Redesigning a minibinder against a cupin domain, one trial at a time

The target is a cupin domain-containing protein from Candidatus Kryptonia, and the chain shown may be only one domain of it. Cupins are known for their compact beta-barrel fold.

Target sequence: MKLTRWDKSYKPDVEELKNILRSEGMTPYIWMDEPGTYYGNHSHAFDEVRWVVSGKMRYGVNNEEFVLGPGDRLDLPAGTIHWARVEGDEPVVYLCASK

The binder is a 92-residue helical minibinder. Everything below is computed: nobody made or tested any of these binders, so each structure is a model and each effect on binding is a prediction.

Starting design: QKLSKEEKKELVEELKERFKKHPEVFKDFGGRFAKKVFAGFNPEEMKKIKEKLSKLSDEELYEIAKEAVGDDKEKAHIAAHILEAAAGGKKQ

A model of the two together, with the target as the first chain:
Amino acid sequence: MKLTRWDKSYKPDVEELKNILRSEGMTPYIWMDEPGTYYGNHSHAFDEVRWVVSGKMRYGVNNEEFVLGPGDRLDLPAGTIHWARVEGDEPVVYLCASK
Amino acid sequence: QKLSKEEKKELVEELKERFKKHPEVFKDFGGRFAKKVFAGFNPEEMKKIKEKLSKLSDEELYEIAKEAVGDDKEKAHIAAHILEAAAGGKKQ
């Protein structure tokens, strides 16, 4: 898996992030989860990308935990077991994409 | 412990009807409407759906999602996203 932290001084822009994902050959969709939402350990038969726009999402992968905040991107290869939970009391908005 | 073929077929047919009633889940910010897929379920019905979903393997869940919404890859991914959220943390 690959974790890419946001290194810009400005907030992520949804349309620009979508365009980046499209240029990589993916079809993004935008998603929102409310606080308390939890995705138990699972995997997919396809590569996927999660790119946070606002709010925070906690991920567990390979016995590691980390929090994605605005602009942070997680690339999960097919077969990677992970769980995810909304972090904090605010909704998380993120782009989801696969190839 | 596993769902039977008949139980899976029944689940697919119910999900087809539910997704047909709520096409908004496939539009931008569709996650806001994810709970509407199960609107009208009393707590007991919701518990049963969660139990059924939690018994599915990752592959079975994706195949059920795909069958419920057709061969559109993006819709199948969105449907699977909704079902995964509904199942919650039952994979132990």
């Amino acid at each position: 898996m690959k974790l890419t932290r946001w290194d810009k001084s400005y907030k992520p822009d949804v349309e620009e992030l979508k365009n980046i994902l499209r240029s990589e050959g993916m079809t993004p969709y935008i998603w929102m989860d409310e606080p308390g939402t939890y995705y138990g350990n699972h995997s997919h038969a396809f590569d996927e990308v999660r790119w946070v726009v606002s709010g925070k999402m906690r991920y567990g992968v390979n016995n590691e935990e980390f929090v994605l905040g605005p602009g942070d991107r997680l690339d999960l290869p097919a077969g990677t077991i992970h769980w995810a939970r909304v972090e904090g009391d605010e909704p998380v908005v993120y782009l989801c994409a696969s190839k | 412990q596993k769902l039977s073929k008949e139980e899976k077929k029944e689940l697919v047919e119910e999900l087809k009807e539910r997704f047909k009633k709520h096409p908004e889940v496939f539009k931008d910010f569709g996650g806001r409407f994810a709970k509407k897929v199960f609107a009208g379920f009393n707590p007991e019905e919701m518990k049963k759906i969660k139990e059924k979903l939690s018994k599915l393997s990752d592959e079975e869940l994706y195949e059920i999602a795909k069958e419920a919404v057709g061969d559109d890859k993006e819709k199948a991914h969105i449907a699977a996203h909704i079902l995964e959220a509904a199942a919650g943390g039952k994979k132990q």

In the model, the binder lay across target strands rich in aromatic residues (Tyr29, Trp31, Tyr39, Tyr94) and the loops beside them. Its last long helix, helix 6, did most of the work: binder His81 hydrogen-bonded to all four of those aromatics, while Ile78, Ile82 and Ala85 supplied nonpolar contact. Binder Asp58, on helix 5, met target His42 and Ser43. A binder loop held Asp28, which formed a salt bridge with target Lys18, and Phe29, which lay against target Ile30 and Val93. Each trial below altered the best design so far, called the incumbent.

1. Trial 1 combined p.Asp28Glu, in the loop, with p.Glu84Ala, on helix 6. Asp28 held the salt bridge to target Lys18 and touched Ile30; Glu84 lay against target Tyr39 and hydrogen-bonded to His44. The pair is expected to weaken binding greatly, so the starting design remained the incumbent. Glu28 kept only a faint contact with Ile30, Ala84 had no lasting contact, and the whole binder shifted. Alanine cannot replace glutamate's polar contact with His44, which may be part of the cause, but the trial does not separate the two substitutions.

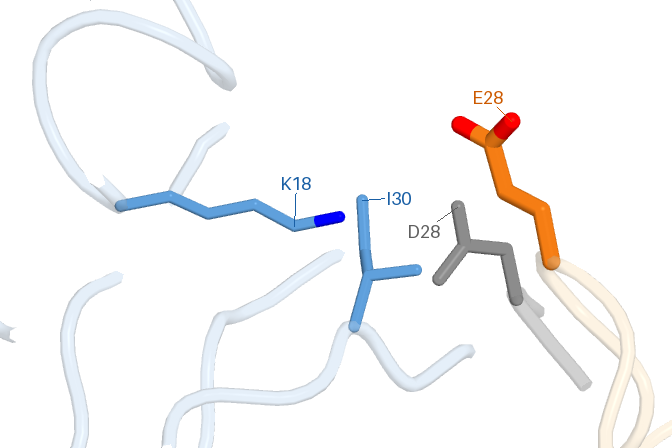
Close-up of p.Asp28Glu near target Lys18 and Ile30, with the old side chain gray, the new one orange and the target's residues blue. In every panel, a dashed line is a polar contact in that particular model; the text follows the consensus of the predictions, so the two can differ.

2. Trial 2 made one substitution, p.His77Arg, on helix 6. His77 rested against target Phe46 and hydrogen-bonded to Ser98. The interaction made by the p.His77Arg variant was predicted to lose strength against the incumbent, which stayed in place. Arg77 kept both contacts and added Tyr29, but the binder's loop lost the Asp28 salt bridge and the Phe29 backbone hydrogen bond to Ile30. Arginine is larger and more firmly charged than histidine, so it probably suited this partly aromatic spot less well.

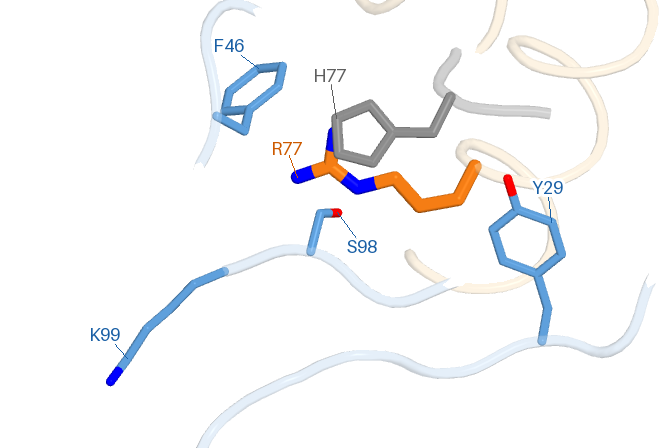
Close-up of p.His77Arg near target Tyr29, Phe46, Ser98 and Lys99.

3. Trial 3 joined p.Asp58Ala, on helix 5, to p.Lys91Ile, near the binder's C-terminal end. Asp58 touched target His42 and Ser43 and hydrogen-bonded to Ser43's side chain and backbone; Lys91 had no steady contact. Under this double variant, interaction with the target was predicted to be disfavoured, and the incumbent held. Ala58 merely touched His44, and Ile91 still reached nothing. The likeliest reason is the loss of aspartate's hydrogen bonds, since alanine's side chain can form none.

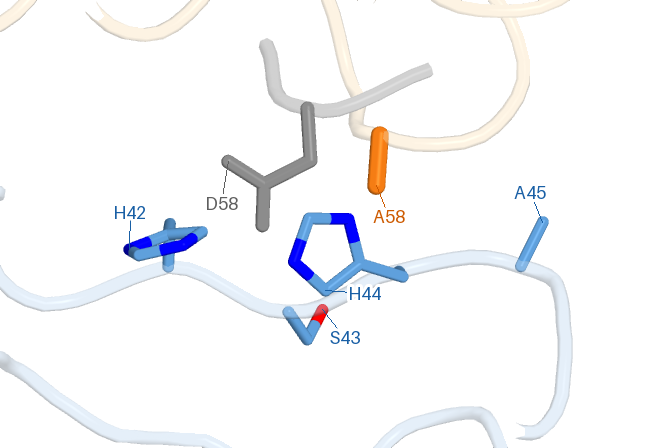
Close-up of p.Asp58Ala near target His42, Ser43, His44 and Ala45.

4. Trial 4 tested p.Lys73Asp alone, on helix 6. The Lys73 side chain hydrogen-bonded to the backbone of target Lys99. p.Lys73Asp — predicted call: no difference. The incumbent was kept. Asp73 made no steady contact, and binder His77 lost its hydrogen bond to Ser98. The lysine's contact therefore seems to have contributed little.

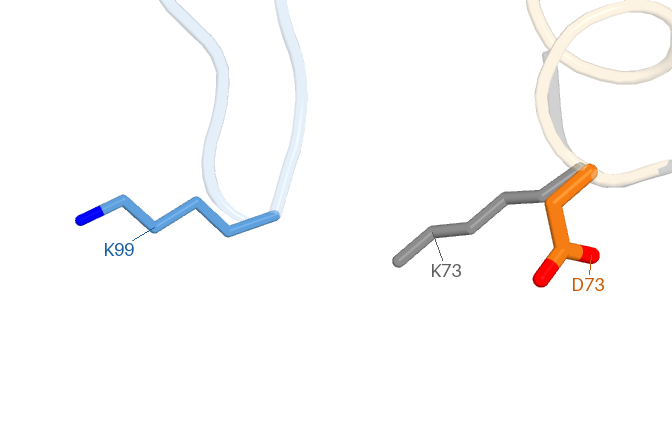
Close-up of p.Lys73Asp near target Lys99.

5. Trial 5 paired p.Gly30Leu, in the loop, with p.Gly89Met, just past helix 6. Gly30 lightly touched target Ile30 and Trp31; Gly89 did the same with Tyr38 and Gly40. For the binder carrying both, the association with the target was predicted to be disfavored relative to the incumbent, which stood. Leu30 gained contact with Trp31, but Phe29 lost its backbone hydrogen bond to Ile30 and Ile78 lost its contact with Trp31. Met89 added nothing firm. Leucine's bulk may have disturbed its neighbors, though methionine's share is unknown.

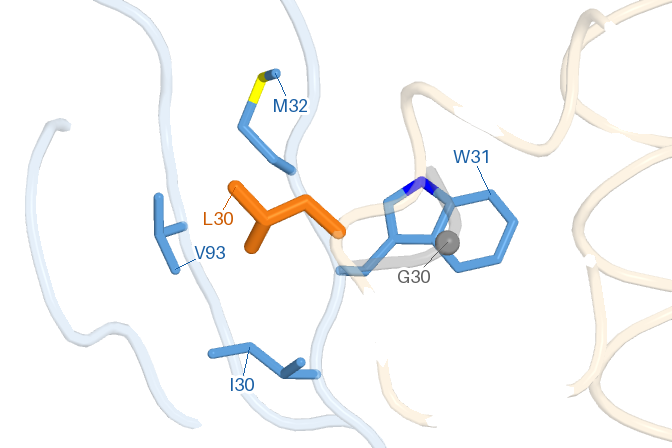
Close-up of p.Gly30Leu near target Ile30, Trp31, Met32 and Val93.

6. Trial 6 brought together p.Asp58Leu, on helix 5, and p.Glu74Asn, on helix 6. Asp58 still had its contacts with His42 and Ser43, and Glu74 only grazed target Thr27, Pro28 and Tyr29. Due to this pair, the interaction was predicted to be undermined, and the incumbent did not change. Leu58 touched His42 but made no hydrogen bond to Ser43, while Asn74 settled against Tyr29. A nonpolar side chain probably serves polar Ser43 poorly, whatever its size.

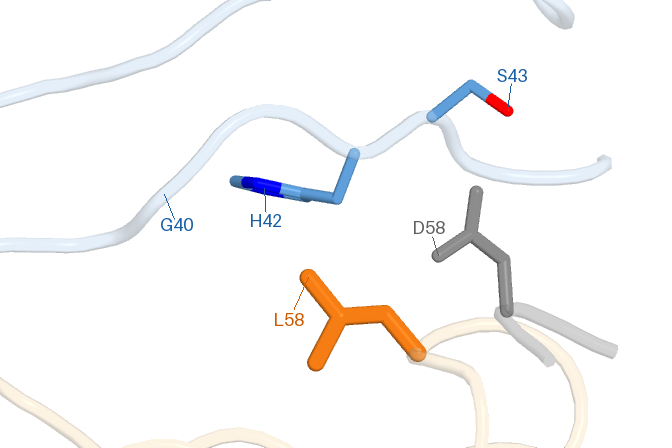
Close-up of p.Asp58Leu near target Gly40, His42 and Ser43.

7. Trial 7 changed two loop neighbors, p.Asp28Gln and p.Phe29Tyr. Asp28 had the salt bridge to target Lys18 and contact with Ile30; Phe29 had its backbone bond to Ile30 and its contacts with Ile30 and Val93. Together they are expected to leave binding as is, so the incumbent stayed. Gln28 kept Ile30 but, being uncharged, lost the salt bridge. Tyr29, still aromatic, kept all that Phe29 had, which may be why so little changed.

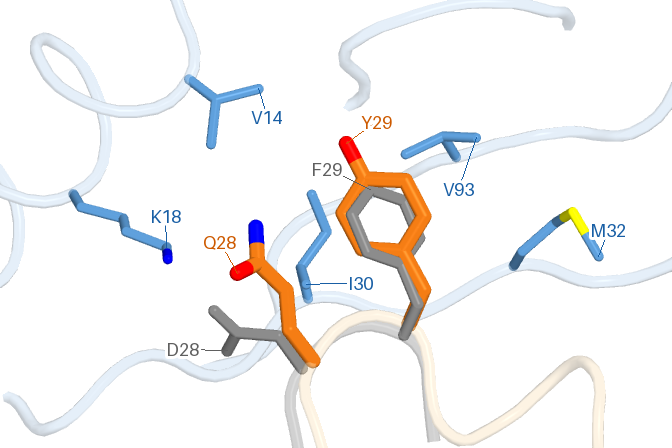
Close-up of p.Phe29Tyr and p.Asp28Gln near target Val14, Lys18, Ile30, Met32 and Val93.

8. Trial 8 paired p.Asp28Asn, in the loop, with p.Lys91Arg, near the C-terminal end. Asp28 was the partner of target Lys18, and Lys91 touched nothing steadily. The interaction made by this variant was predicted to gain strength over the incumbent, and the double variant took its place. Asn28 had no steady contact; Arg91 lightly touched target Gly40, Asn41 and His42. Phe29 moved onto Met32 and gave up its backbone bond to Ile30. These contacts do not clearly explain the gain, nor which substitution produced it.

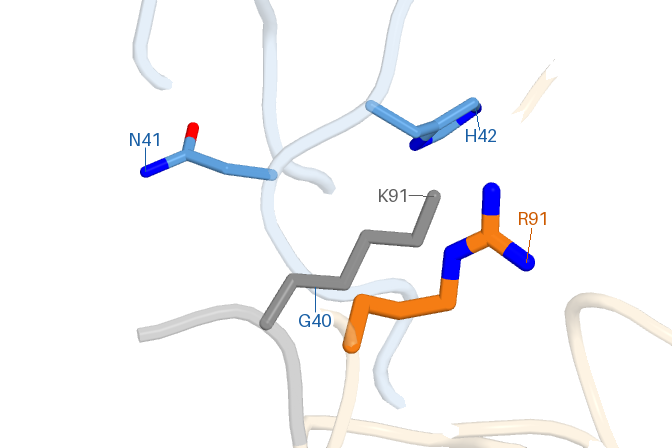
Close-up of p.Lys91Arg near target Gly40, Asn41 and His42.

9. Trial 9 combined p.Phe29Thr, in the loop, with p.Gly88Tyr, at the end of helix 6. Phe29 now lay against target Ile30, Met32 and Val93, while Gly88 shared a backbone hydrogen bond with Gly40. Under this double variant, interaction with the target was predicted to be favoured, and it became the incumbent. The Thr29 side chain hydrogen-bonded to the backbone of Ile30, and its own backbone paired with Met32. Tyr88 kept the bond to Gly40 and added contact with Gly40 and His42. Threonine's hydroxyl and tyrosine's larger surface may both have helped; their shares cannot be separated.

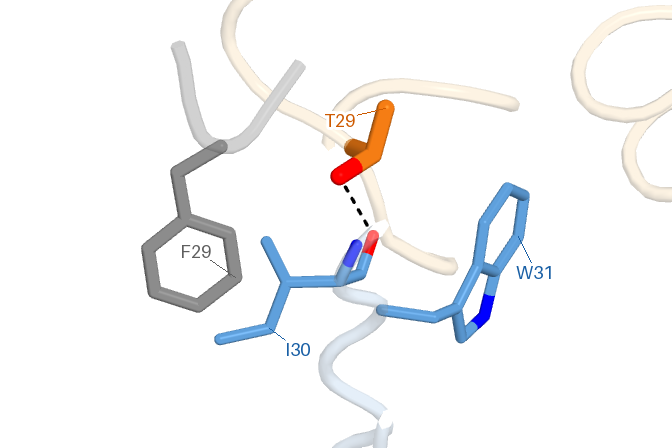
Close-up of p.Phe29Thr near target Ile30 and Trp31, with the old binder laid onto the new pose.

10. Trial 10 made the single substitution p.Lys90Glu, near the C-terminal end. Lys90 lay against target Tyr38 and shared a backbone hydrogen bond with it. p.Lys90Glu — predicted call: better. It was carried forward as the incumbent. Glu90 kept both contacts, while His81 lost its contact with Tyr39 and Tyr88 its contact with Gly40. The change reverses the charge, but the contacts do not show why that helped.

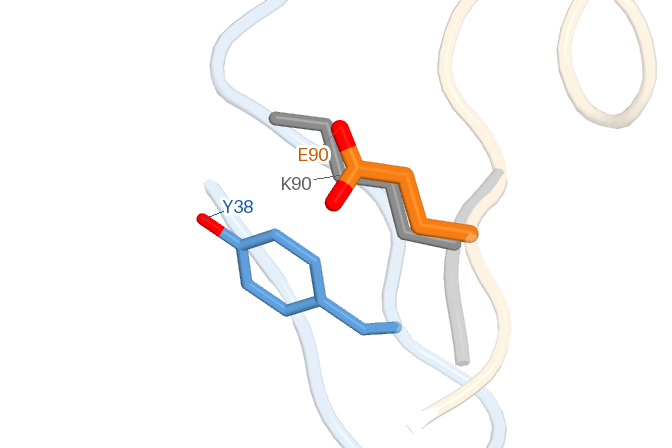
Close-up of p.Lys90Glu near target Tyr38.

11. Trial 11 paired p.Lys73Asp with p.Glu74Val, both on helix 6. Lys73 now only grazed target Thr27 and Lys99, while Glu74 lay against Thr27 and Tyr29. For the binder carrying both, the association with the target was predicted to be disfavored relative to the incumbent, which remained. Asp73 had no steady contact. Val74 touched the same two residues as Glu74, but nearby His77 lost its hydrogen bond to Ser98 and its contact with Tyr29. Losing the glutamate's charge may have mattered, though the pair leaves that open.

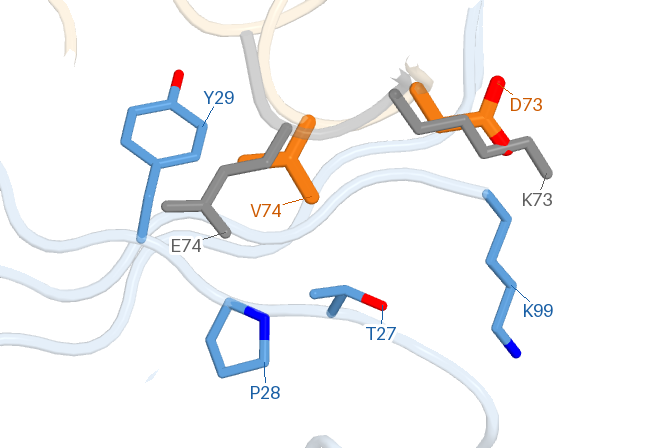
Close-up of p.Glu74Val and p.Lys73Asp near target Thr27, Pro28, Tyr29 and Lys99.

12. Trial 12 put larger residues on helix 3, p.Gly31Leu and p.Ala34Phe. Gly31 used its backbone to hydrogen-bond with target Met32 and Asp33; Ala34 lay against Trp31. Due to this pair, the interaction was predicted to be severely undermined, and the incumbent stood. Leu31 touched Met32 and Asp33 without those backbone bonds, and Phe34 had no steady contact. Thr29 also lost its backbone bond to Met32. Bulk was probably poorly tolerated here.

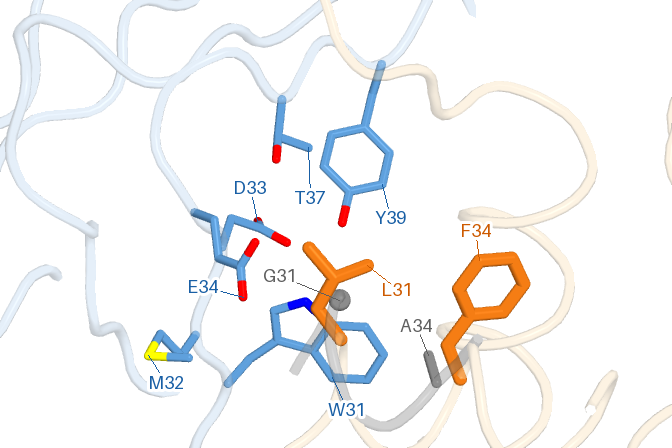
Close-up of p.Gly31Leu and p.Ala34Phe near target Trp31, Met32, Asp33, Glu34, Thr37 and Tyr39.

13. Trial 13 joined p.Thr29Phe, in the loop, to p.Tyr62Leu, on helix 5. Thr29 had its hydrogen bonds to target Ile30 and Met32 and its contact with Trp31; Tyr62 lay against Phe46. The pair is expected to weaken binding greatly, so the incumbent was retained. Phe29 returned to Ile30, Met32 and Val93 without the hydrogen bonds, and Leu62 still touched Phe46. Phenylalanine's side chain cannot hydrogen-bond as threonine's can, a plausible part of the loss.

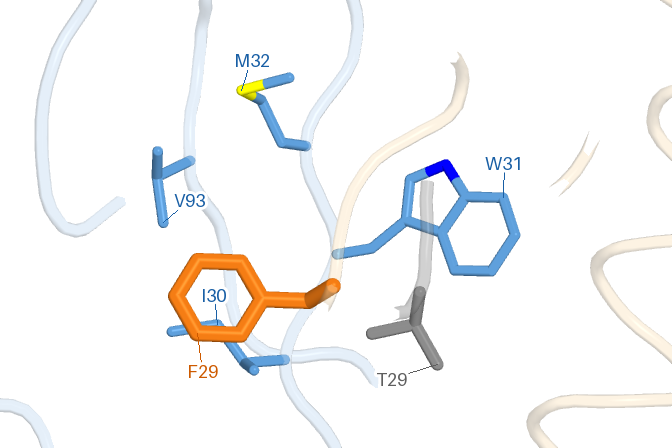
Close-up of p.Thr29Phe near target Ile30, Trp31, Met32 and Val93.

14. Trial 14 paired p.His81Ala, on helix 6, with p.Glu90Leu, near the C-terminal end. His81 hydrogen-bonded to target Tyr29 and lay against Trp31 and Tyr94; Glu90 had its two contacts with Tyr38. The interaction made by this variant was predicted to lose much strength against the incumbent, which stayed. Ala81 touched Tyr29 and Trp31 but made no hydrogen bond, and Leu90 lost Tyr38 altogether. Losing polar groups at both sites fits the result.

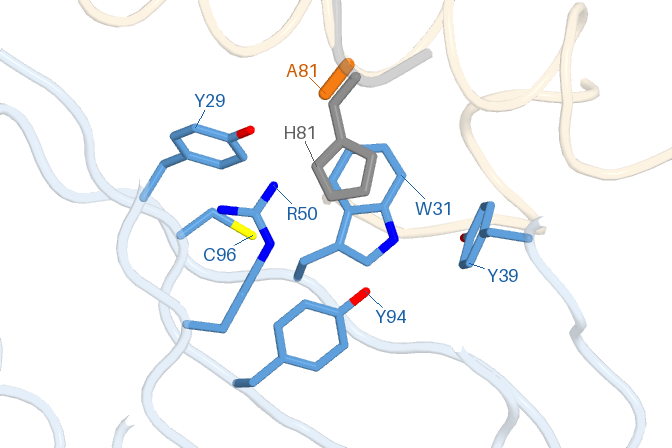
Close-up of p.His81Ala near target Tyr29, Trp31, Tyr39, Arg50, Tyr94 and Cys96.

15. Trial 15 combined p.Arg32Pro, on helix 3, with p.Ile78Trp, on helix 6. Arg32 held a salt bridge to target Glu34, and Ile78 lay against Tyr29. Under this double variant, interaction with the target was predicted to be strongly disfavoured, and the incumbent held. Pro32 touched only Met32. Trp78 reached Tyr29, Trp31 and Cys96, yet Thr29 and Gly31 lost their backbone bonds to Met32. Proline cannot replace arginine's charge, a likely contributor.

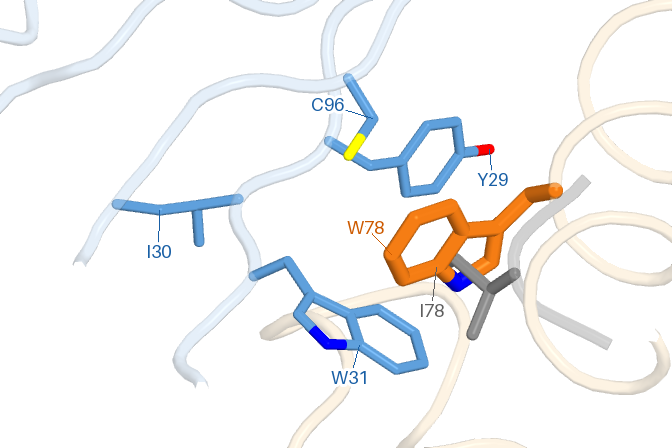
Close-up of p.Ile78Trp near target Tyr29, Ile30, Trp31 and Cys96.

16. Trial 16 paired p.Gly30Ser, in the loop, with p.Ile78Val, on helix 6. Gly30 lightly touched target Trp31 and Met32; Ile78 lay against Tyr29. p.Gly30Ser with p.Ile78Val — predicted call: no difference. The incumbent was unchanged. Ser30 settled against Met32, and Val78 kept Tyr29. Both replacements are modest in size, and valine is still nonpolar, which probably explains the small effect.

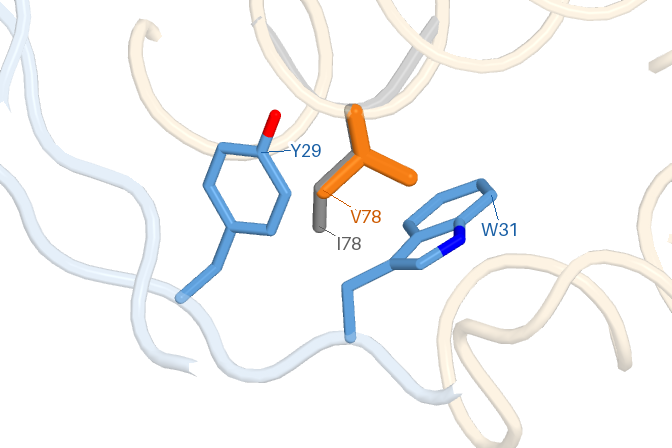
Close-up of p.Ile78Val near target Tyr29 and Trp31.

17. Trial 17 changed two neighbors on helix 6, p.His77Tyr and p.Ile78Thr. His77 touched target Tyr29 and Phe46 and hydrogen-bonded to Ser98; Ile78 lay against Tyr29. For the binder carrying both, the association with the target was predicted to be strongly disfavored relative to the incumbent, which was kept. Tyr77 moved to Thr27, Tyr29 and Ser98, with a hydrogen bond to the backbone of Lys99, but lost Phe46. Thr78 only skimmed Tyr29 and Trp31. Threonine is more polar than isoleucine, which probably suits these aromatics less.

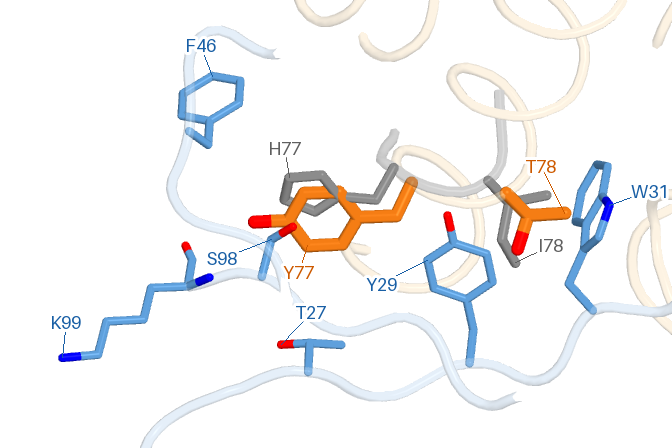
Close-up of p.His77Tyr and p.Ile78Thr near target Thr27, Tyr29, Trp31, Phe46, Ser98 and Lys99.

The overall best design is therefore the one from trial 10, carrying p.Asp28Asn, p.Phe29Thr, p.Gly88Tyr, p.Lys90Glu and p.Lys91Arg. It is predicted to bind far better than the starting design, and its modelled interface is a confident one.

Final design: QKLSKEEKKELVEELKERFKKHPEVFKNTGGRFAKKVFAGFNPEEMKKIKEKLSKLSDEELYEIAKEAVGDDKEKAHIAAHILEAAAYGERQ

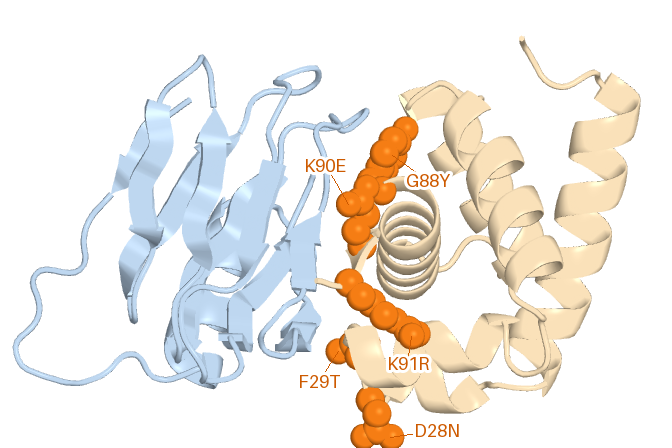
The whole final complex, with the target pale blue, the binder pale orange and the side chains that differ from the start shown as orange spheres.

What this target wants from a binder

The predictions favor a helix laid over the target's aromatic strands, with compact nonpolar side chains where it meets them. At binder position 78, isoleucine or valine served, while tryptophan and threonine each appeared in much weaker pairs. Histidine is favored at 77, where arginine alone did worse and tyrosine fared badly in a pair. Histidine at 81 also looks valuable, though its only test came with a second change.

Opposite target Ser43, position 58 wants an aspartate that can hydrogen-bond; alanine and leucine both appeared in weaker pairs. In the loop, threonine at 29 is favored over phenylalanine, with support from two trials, both of them paired. Next to it, small residues look safest: glycine or serine at 30, glycine at 31 and alanine at 34. The salt bridge from position 28 to target Lys18 appears dispensable, since designs without it held steady or improved.

Near the C-terminal end, glutamate at 90 is the best-supported choice, because it was predicted to help on its own. Tyrosine at 88 and arginine at 91 came with gains but were never isolated. Position 73 tolerated a reversal of charge in the starting design, so it is a poor place to look for improvement. What the predictions advise against is bulk beside the loop and the loss of polar groups that meet the target's own.